Student: The target is a Sel1 repeat family protein from Halomonas andesensis, and the binder is a nanobody.
Target sequence, possibly one domain of the protein: MRIKMESLKNILLKIYISLTSFNRYTSEEYGHKAYNNKNYELAADMLFIPAENGDIQSQITLGIMYENGQGVPQNHAEAAKWYKKAAVQGSSNGQFYLSLLYKSGLGVPFSPTMAYVLESLSAAQGHKIACKNRNLSLEKLERNQVSEGQKITLSWHVGEDFPTCSDFNHFEE
Starting nanobody sequence: QVQLVESGGGLVQAGGSLRLSCAASGFIFSHFDMYWYRQAPGKEREWVAAISFNGSHTEYADSVKGRFTISRDNAKNTVYLQMNSLKPEDTAVYYCYVSLGNKYWGQGTQVTVSA

Modelled complex:
């Protein structure tokens, strides 16, 4: 059986990393290098474990890869999942990127209220583009949406999940 | 290792222009928003400009709006700050910044604007 050069190289690289693995930083570093070299399938393979283990940069990268279909089939629900994991850890970038998905209804139900929540959390950490988007959301939202969004924002703490469509089953589904 | 290396600072007369560059490495540049900050002597570091990861959104501090333009080249892993109509009050060390969970700063580049 003949194996193509790139297929064999990828198999050997995976075996090498498996045999030499010591911590998530090594797999993360190789995954980011693979991404920068446009080896997206390898990048996704290498970044999955660091992302599962809570590495924020790996989570953001996988989110963007799923959003754009890089090395994986395009899947906005998977993108939202990875952005949410980063957002729950307090990542201002994860909060901002997830807010964009809520604002477009891609991978998550359309929810300008949840977008406003995530924009507010991200802005509070100094994210300047999220700050602009939060102010624009205030101009567009109904007063009850602003009130509910601020209630969620003020009660939220790092490590907590966010409300889902089932929590607002009549609200934005 | 994350590195941010600023360049392009120098001495310029009021009304002049400079273009700053920040070369980034050690992370996936095209996935993160990038920022310029500055710090004048005796003052706290202040935000100047921000650009989204894909370049589609930019924001500016009021003090520089209309004079400064942030841009990025994701193929070169570089963010730029075009500074026009420079004033003496723009004199500062300019820093490139990114948040990846942890916060990373460049070493800075000095901009001096003489009257």
């Amino acid at each position: 059986m003949r194996i193509k050069m790139e297929s064999l190289k990828n198999i050997l690289l995976k075996i090498y990393i498996s045999l030499t693995s010591f911590n998530r930083y090594t797999s993360e570093e190789y995954g980011h290098k693979a991404y920068n070299n446009k080896n997206y399938e390898l990048a996704a393979d290498m970044l999955f474990i660091p992302a599962e283990n809570g590495d924020i940069q790996s989570q953001i990268t996988l989110g963007i890869m799923y959003e754009n279909g890089q090395g994986v089939p395009q899947n906005h629900a998977e993108a939202a999942k990875w952005y949410k994991k980063a957002a729950v850890q307090g990542s201002s970038n994860g909060q901002f990127y997830l807010s964009l998905l809520y604002k477009s209804g891609l991978g998550v139900p359309f929810s300008p209220t949840m977008a406003y929540v995530l924009e507010s959390l991200s802005a509070a950490q100094g994210h300047k583009i999220a700050c602009k988007n939060r102010n624009l959301s205030l101009e567009k939202l109904e007063r009850n949406q602003v009130s509910e969004g601020q209630k969620i924002t003020l009660s939220w703490h790092v490590g907590e999940d966010f409300p889902t469509c089932s929590d607002f089953n009549h609200f934005e589904e | 290792q994350v590195q941010l290396v600023e360049s392009g600072g120098g001495l310029v007369q009021a009304g002049g222009s400079l273009r700053l560059s920040c070369a980034a490495s050690g992370f996936i540049f095209s996935h993160f928003d990038m920022y310029w900050y500055r710090q004048a002597p005796g003052k706290e570091r202040e935000w100047v400009a921000a650009i989204s990861f894909n370049g589609s959104h930019t924001e500016y501090a009021d003090s520089v709006k209309g004079r400064f333009t942030i841009s990025r080249d994701n193929a070169k892993n570089t963010v730029y700050l075009q500074m026009n109509s420079l004033k003496p009050e723009d004199t500062a060390v300019y820093y490139c910044y990114v948040s990846l969970g942890n916060k990373y700063w460049g070493q800075g580049t000095q901009v001096t604007v003489s009257a």
How does this starting design sit on the target?

Tutor: Number both chains straight along the sequences shown, not by an antibody scheme. Sel1 repeats are helical, and the nanobody lies mostly against helices, with a loop at the target's G126 and H127. In the model, its first binding loop (CDR1) does much of the work. The binder's I28 packs against the target's H32, Y35 and T61, and its backbone hydrogen-bonds to Q57. The binder's H31 hydrogen-bonds to the target's Y35, F32 packs on Q57 and I60, and D33 hydrogen-bonds to H127. CDR2 reaches Y97 through F53 and I129 through H57, while CDR3 uses the backbone of S99 to hydrogen-bond to N93. Structures and binding effects here all come from computation; none has been measured in a laboratory.

Student: Take I28 first, in that pocket between H32, Y35 and T61. What about I28H?

Tutor: This mutant is predicted to bind more weakly than the starting design, so I28 stays. The new histidine still packs on the target's H32, Y35 and T61, adds Q57, and hydrogen-bonds to T61, but the backbone hydrogen bond to Q57 is gone. A likely reason is that a polar ring suits this partly greasy spot less well than isoleucine does.

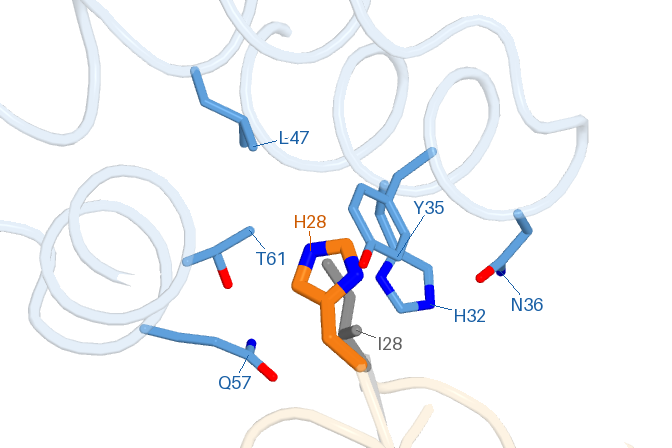
Close-up of I28H, with the old side chain gray, the new one orange and the target's H32, Y35, N36, L47, Q57 and T61 blue. In every panel, a dashed line is a polar contact in that particular model; only those that persist from model to model count as bonds in the text.

Student: Y35 sits at the end of CDR1 and packs on the target's K128. What does Y35F change, given that it removes only a hydroxyl?

Tutor: The mutant is predicted to bind more tightly, and it becomes the best design so far. F35 now packs on the target's H127 instead of K128. Nearby, the binder's H31 gains a hydrogen bond to T61, and D33 gains both packing and a hydrogen bond at Y97. The old hydroxyl made no hydrogen bond to the target, so losing it probably costs little there.

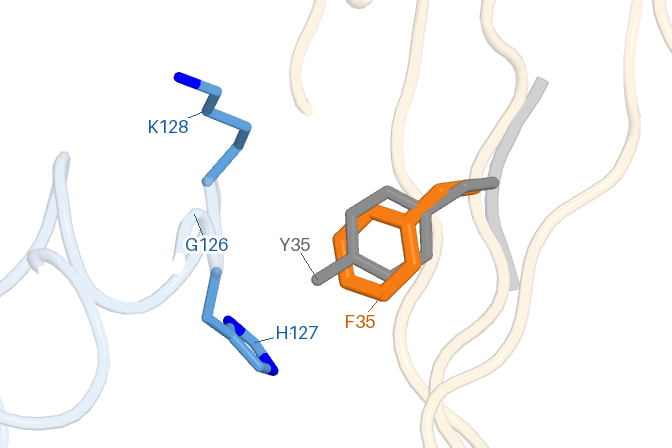
Close-up of Y35F beside the target's G126, H127 and K128.

Student: Now CDR2. S52 only grazes the target's I129. Does S52T, which adds a methyl group, matter?

Tutor: Hardly: predicted binding is about the same, and the best design so far keeps S52. The threonine does pack on I129, where serine made only slight contact. Presumably that bit of extra nonpolar surface is too small to count.

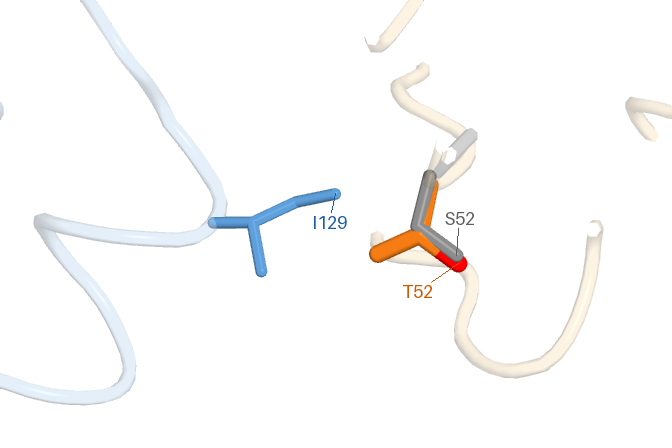
Close-up of S52T near the target's I129.

Student: F53, also in CDR2, packs on the target's I64 and Y97. What happens with F53Y?

Tutor: It is predicted to bind more tightly, so Y53 is carried forward alongside F35. The tyrosine packs on the same two residues, I64 and Y97, and no new hydrogen bond appears. The contacts therefore don't explain the gain; they show only that the added hydroxyl is accommodated while the aromatic packing remains.

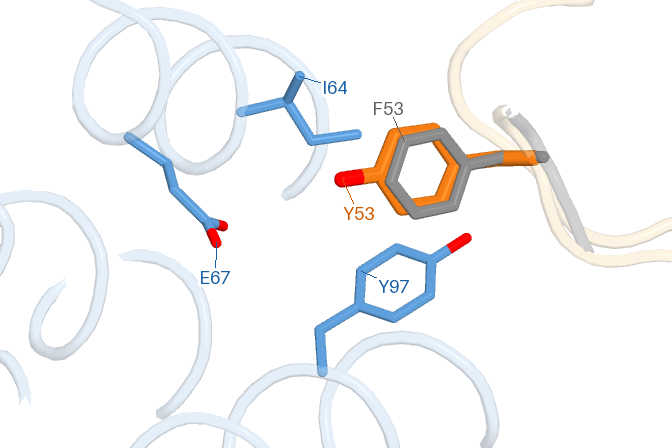
Close-up of F53Y against the target's I64, E67 and Y97.

Student: Back to position 28, where isoleucine still packs on H32, Y35 and T61. How does I28V, a slightly smaller nonpolar choice, compare?

Tutor: There is no real change in predicted binding, and I28 is kept. Valine still packs on the target's H32 and Y35 but loses T61. Since it stays nonpolar, it probably preserves most of what the pocket asks for, whereas histidine did not.

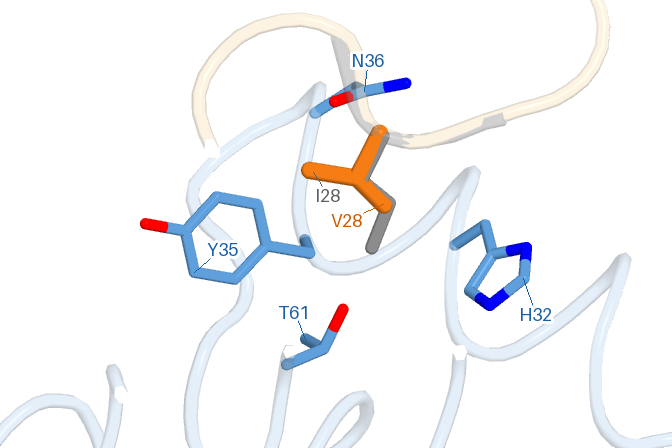
Close-up of I28V among the target's H32, Y35, N36 and T61.

Student: H31 looks busy. It hydrogen-bonds to the target's Y35 and T61, packs on Y35, T61 and I64, and its backbone bonds to Y97. What does H31Y do?

Tutor: The mutant is predicted to bind much more weakly, so H31 remains. The model doesn't settle on a reliable pose for it, which leaves no new contacts to interpret. One plausible reason is size: tyrosine is bulkier than histidine, and this spot is already crowded with contacts.

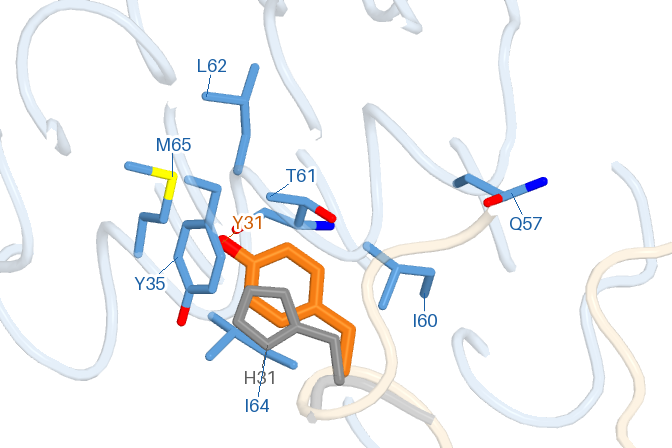
Close-up of H31Y laid onto the earlier design's pose, near the target's Y35, Q57, I60, T61, L62, I64 and M65.

Student: G26 is at the start of CDR1, with only a glancing touch on the target's H32. Could G26R, a long charged side chain, find a partner?

Tutor: Predicted binding is essentially unchanged, and G26 is retained. The arginine finds no lasting contact with the target. It probably stays out in solvent, which would fit the flat result.

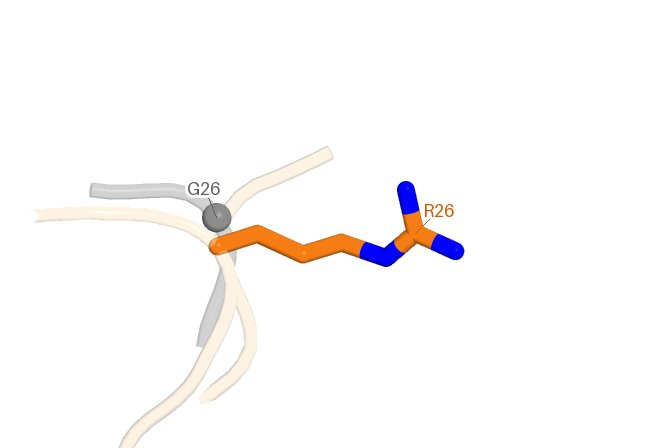
Close-up of G26R, with no target residue close enough to be drawn.

Student: In CDR3, G101 just brushes the target's I56. What about G101K?

Tutor: The prediction is a tie with the best design so far, and G101 stays. Lysine packs on I56, and the backbone of the binder's I28 picks up a hydrogen bond to Q57, but the neighbouring L100 loses its packing on Q57. These gains and losses may roughly cancel.

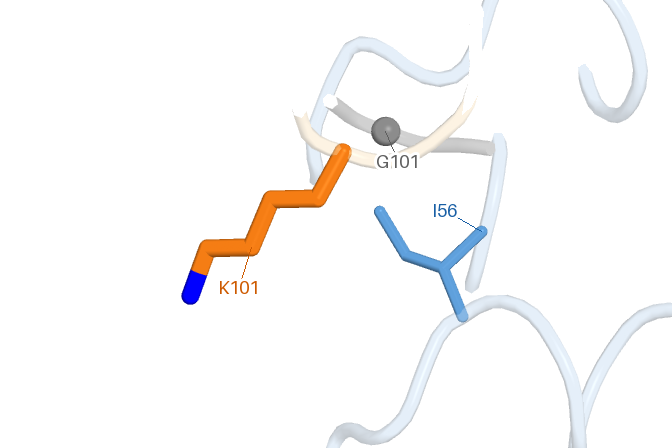
Close-up of G101K beside the target's I56.

Student: F27 makes only slight contact with the target's H32 and Q57. Does F27L, which swaps the ring for a smaller nonpolar side chain, have much effect?

Tutor: It does: the mutant is predicted to bind much more weakly, and F27 is kept. Yet the contacts look no poorer. L27 still grazes Q57, the backbones of the binder's G26 and I28 gain hydrogen bonds to Q57, and F35 now packs on K128. So the contacts don't explain the drop. F27 may matter more for holding the loop's shape than for touching the target, but that is a guess.

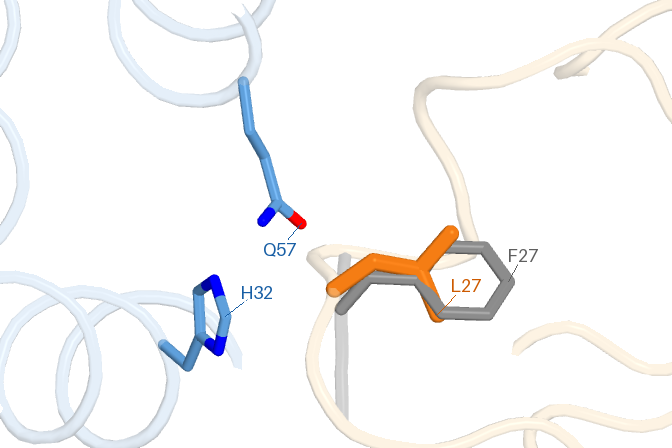
Close-up of F27L near the target's H32 and Q57.

Student: F35 now packs on the target's H127. What if the side chain is removed altogether, with F35G?

Tutor: Predicted binding is weaker, so F35 holds its place. Glycine has no steady contact with the target, and the binder's D33 also loses its packing on H127. The simplest inference is that the aromatic ring was supplying useful nonpolar surface here.

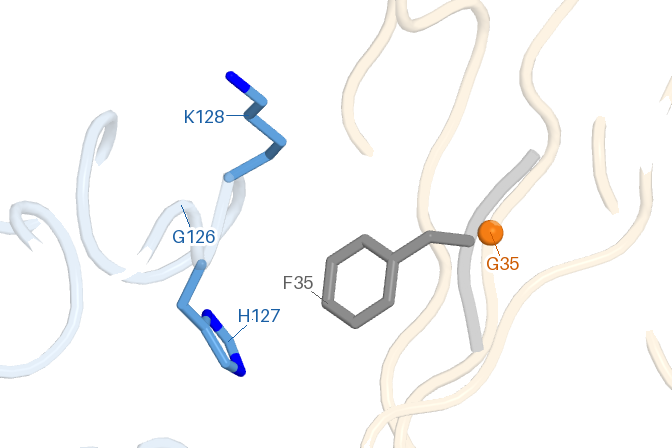
Close-up of F35G by the target's G126, H127 and K128.

Student: A50, at the start of CDR2, packs on the target's I129. That is a single methyl group. Does A50G matter?

Tutor: Yes, the mutant is predicted to bind more weakly, and A50 remains. G50 only skims I129, and the binder's H57 loses its packing there as well, although F35 gains contact with K128. Losing nonpolar surface against I129 is the likely cost.

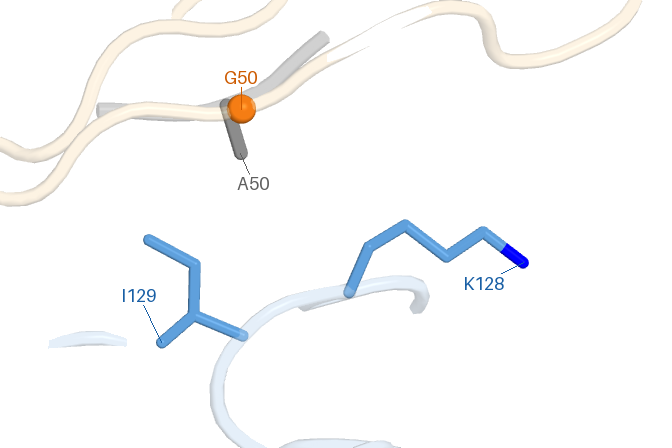
Close-up of A50G near the target's K128 and I129.

Student: L100, in CDR3, packs on the target's Q57. How does L100Y fare, with a larger aromatic side chain?

Tutor: It is predicted to bind much more weakly than the best design so far, which keeps L100. The model gives no pose trustworthy enough to read contacts from. Tyrosine's extra bulk may be hard to fit here.

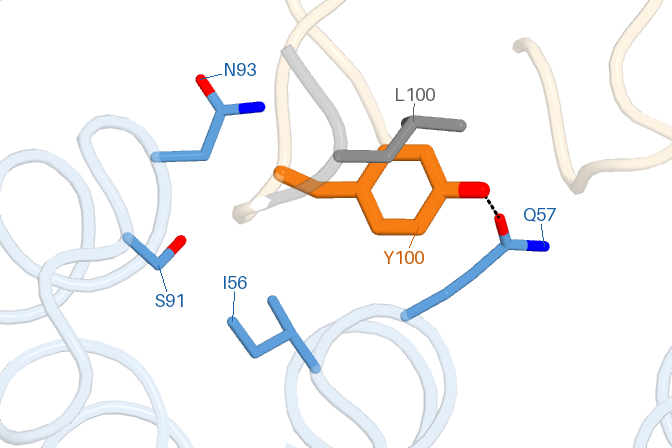
Close-up of L100Y around the target's I56, Q57, S91 and N93.

Student: And L100W, which is larger still but without the hydroxyl?

Tutor: Again the predicted binding is much weaker, and L100 stays. Here there are contacts to read: W100 packs on I56 and Q57, and its backbone hydrogen-bonds to the target's S91. The backbone of the binder's I28 also gains a bond to Q57, but that of S99 loses its bond to N93. The bulky ring may push CDR3 out of its preferred arrangement, so more contact doesn't mean better predicted binding.

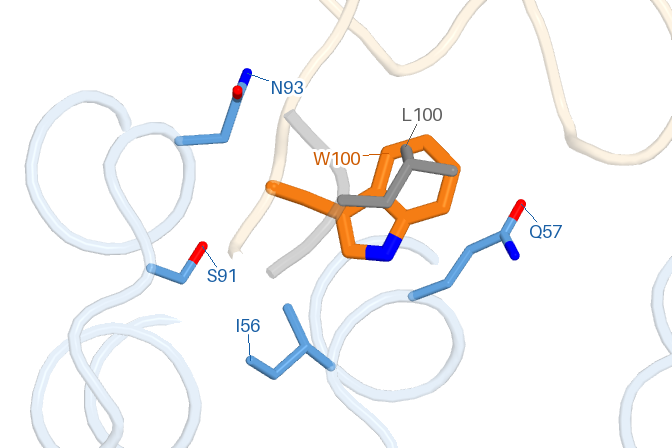
Close-up of L100W against the target's I56, Q57, S91 and N93.

Student: F32, in the middle of CDR1, packs on the target's Q57 and I60. What does F32H do?

Tutor: This mutant is predicted to bind much more weakly, so F32 is kept. No dependable pose emerges, so its contacts can't be compared. Histidine is smaller and more polar than phenylalanine, which probably suits packing on I60 less well.

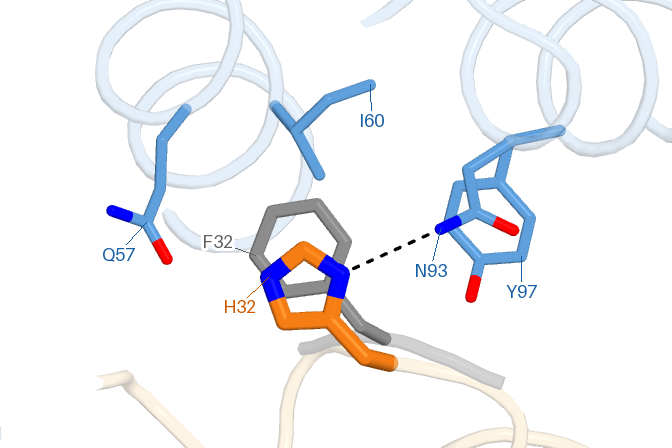
Close-up of F32H near the target's Q57, I60, N93 and Y97.

Student: Return to G101, where lysine made no difference. What about an aromatic there, G101Y?

Tutor: It is predicted to bind more weakly, and glycine stays. Tyrosine packs on the target's I56, the backbone of I28 gains a hydrogen bond to Q57, and L100 loses its packing on Q57. Lysine brought the same listed changes without a penalty, so those contacts can't explain the difference. Tyrosine's rigid bulk is one possible cause.

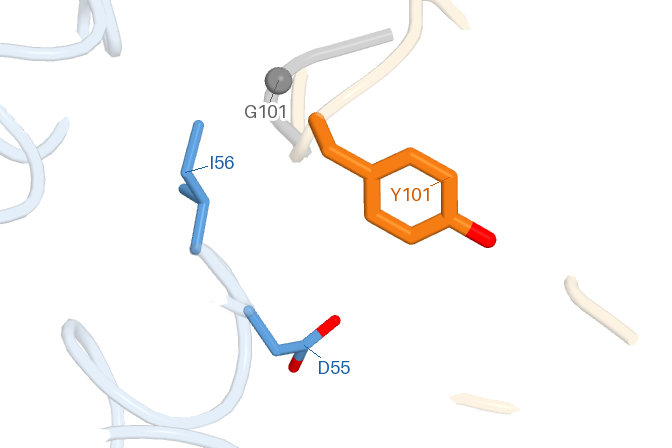
Close-up of G101Y beside the target's D55 and I56.

Student: Large side chains have been tried at L100. What about a small polar one, L100S?

Tutor: Predicted binding is much weaker here too, and L100 is retained. Serine still packs on Q57 and even hydrogen-bonds to it. That bond evidently doesn't make up for the nonpolar bulk lost with leucine.

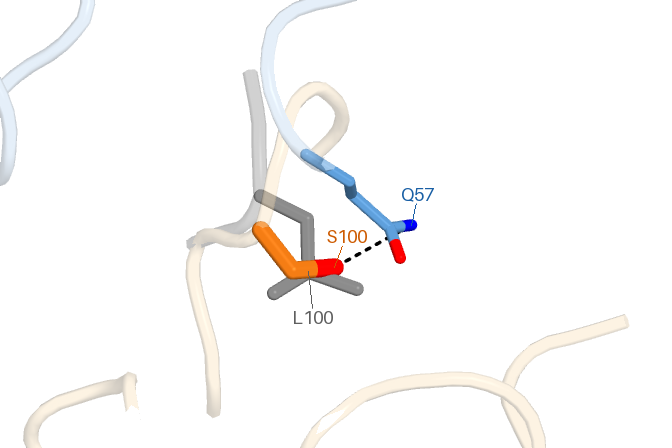
Close-up of L100S next to the target's Q57.

Student: F32 packs on Q57 and I60, and histidine has been tried in its place. Does F32V, which is nonpolar but smaller, behave differently?

Tutor: No, it is also predicted to bind much more weakly, and F32 stays. Once more, the model offers no pose to rely on. Being nonpolar is apparently not enough; valine lacks the size and the aromatic ring of phenylalanine.

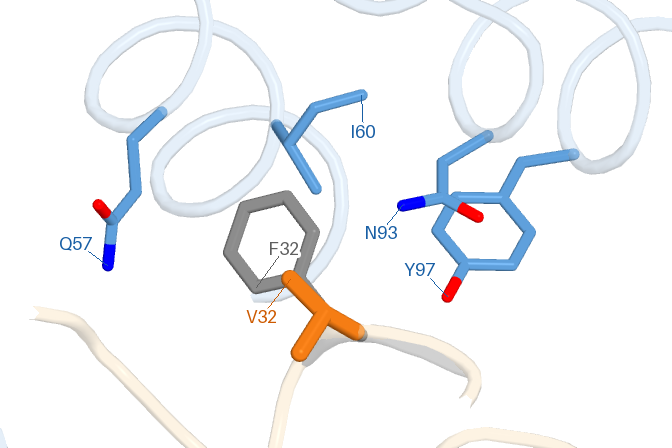
Close-up of F32V near the target's Q57, I60, N93 and Y97.

Student: S99, in CDR3, touches the target through its backbone, which hydrogen-bonds to N93. What does S99D do with the side chain?

Tutor: The mutant is predicted to bind more tightly, and D99 joins the best design so far. The backbone bond to N93 remains, and the aspartate side chain adds a hydrogen bond to the target's S92. That extra polar contact is the likely source of the gain.

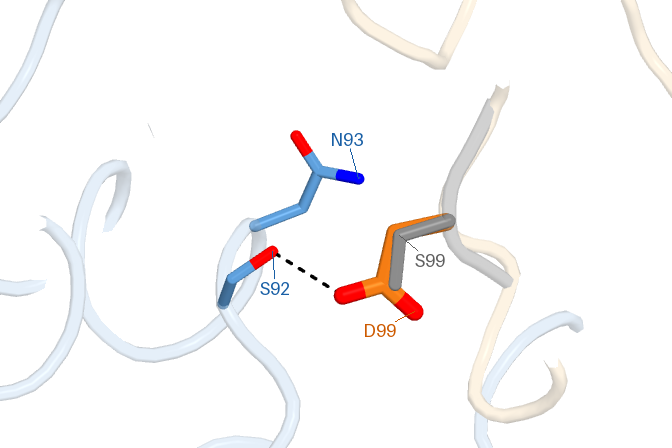
Close-up of S99D at the target's S92 and N93.

Student: So which design is best overall, and how does it compare with the start?

Tutor: It is the starting nanobody with Y35F, F53Y and S99D, and it is predicted to bind much more tightly than the start.
Final nanobody sequence: QVQLVESGGGLVQAGGSLRLSCAASGFIFSHFDMFWYRQAPGKEREWVAAISYNGSHTEYADSVKGRFTISRDNAKNTVYLQMNSLKPEDTAVYYCYVDLGNKYWGQGTQVTVSA

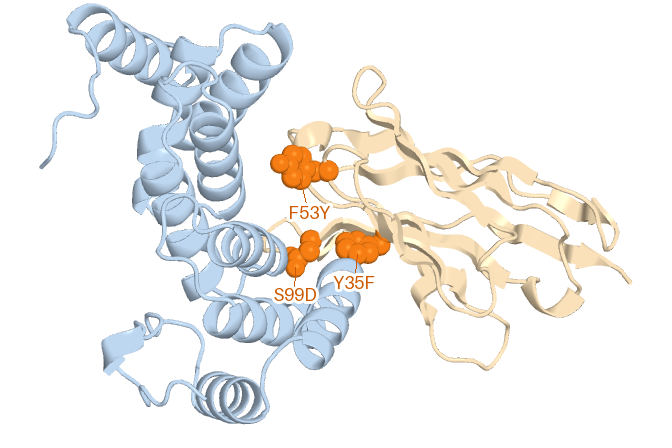
The whole final complex, target pale blue and binder pale orange, with the side chains that differ from the start as orange spheres.

Student: What does this target want from a binder, then?

Tutor: The predictions favor a CDR1 that keeps F32 against the target's Q57 and I60, since both histidine and valine do badly there. They favor H31 over tyrosine in its hydrogen-bonding spot by Y35 and T61. At position 28 they favor a nonpolar side chain, isoleucine or valine, over histidine. F27 is worth keeping too, though its contacts don't say why.

Beside H127, phenylalanine at position 35 is favored over both tyrosine and glycine. In CDR2, A50 should keep its methyl group against I129, and tyrosine at position 53 does better than phenylalanine against I64 and Y97, for reasons the contacts leave open.

In CDR3, leucine at position 100 looks finely matched to its place by Q57: tyrosine, tryptophan and serine all cost a lot. Aspartate at position 99 suits the polar spot at S92 and N93. Positions 26 and 52 tolerated the one mutation tried at each, while 101 accepted lysine but not tyrosine.

The things to avoid are bulk at 31 and 100, lost nonpolar surface at 32, 35, 50 and 100, and the assumption that an added contact must improve binding. Whether any of these designs really binds remains unknown until someone tests it.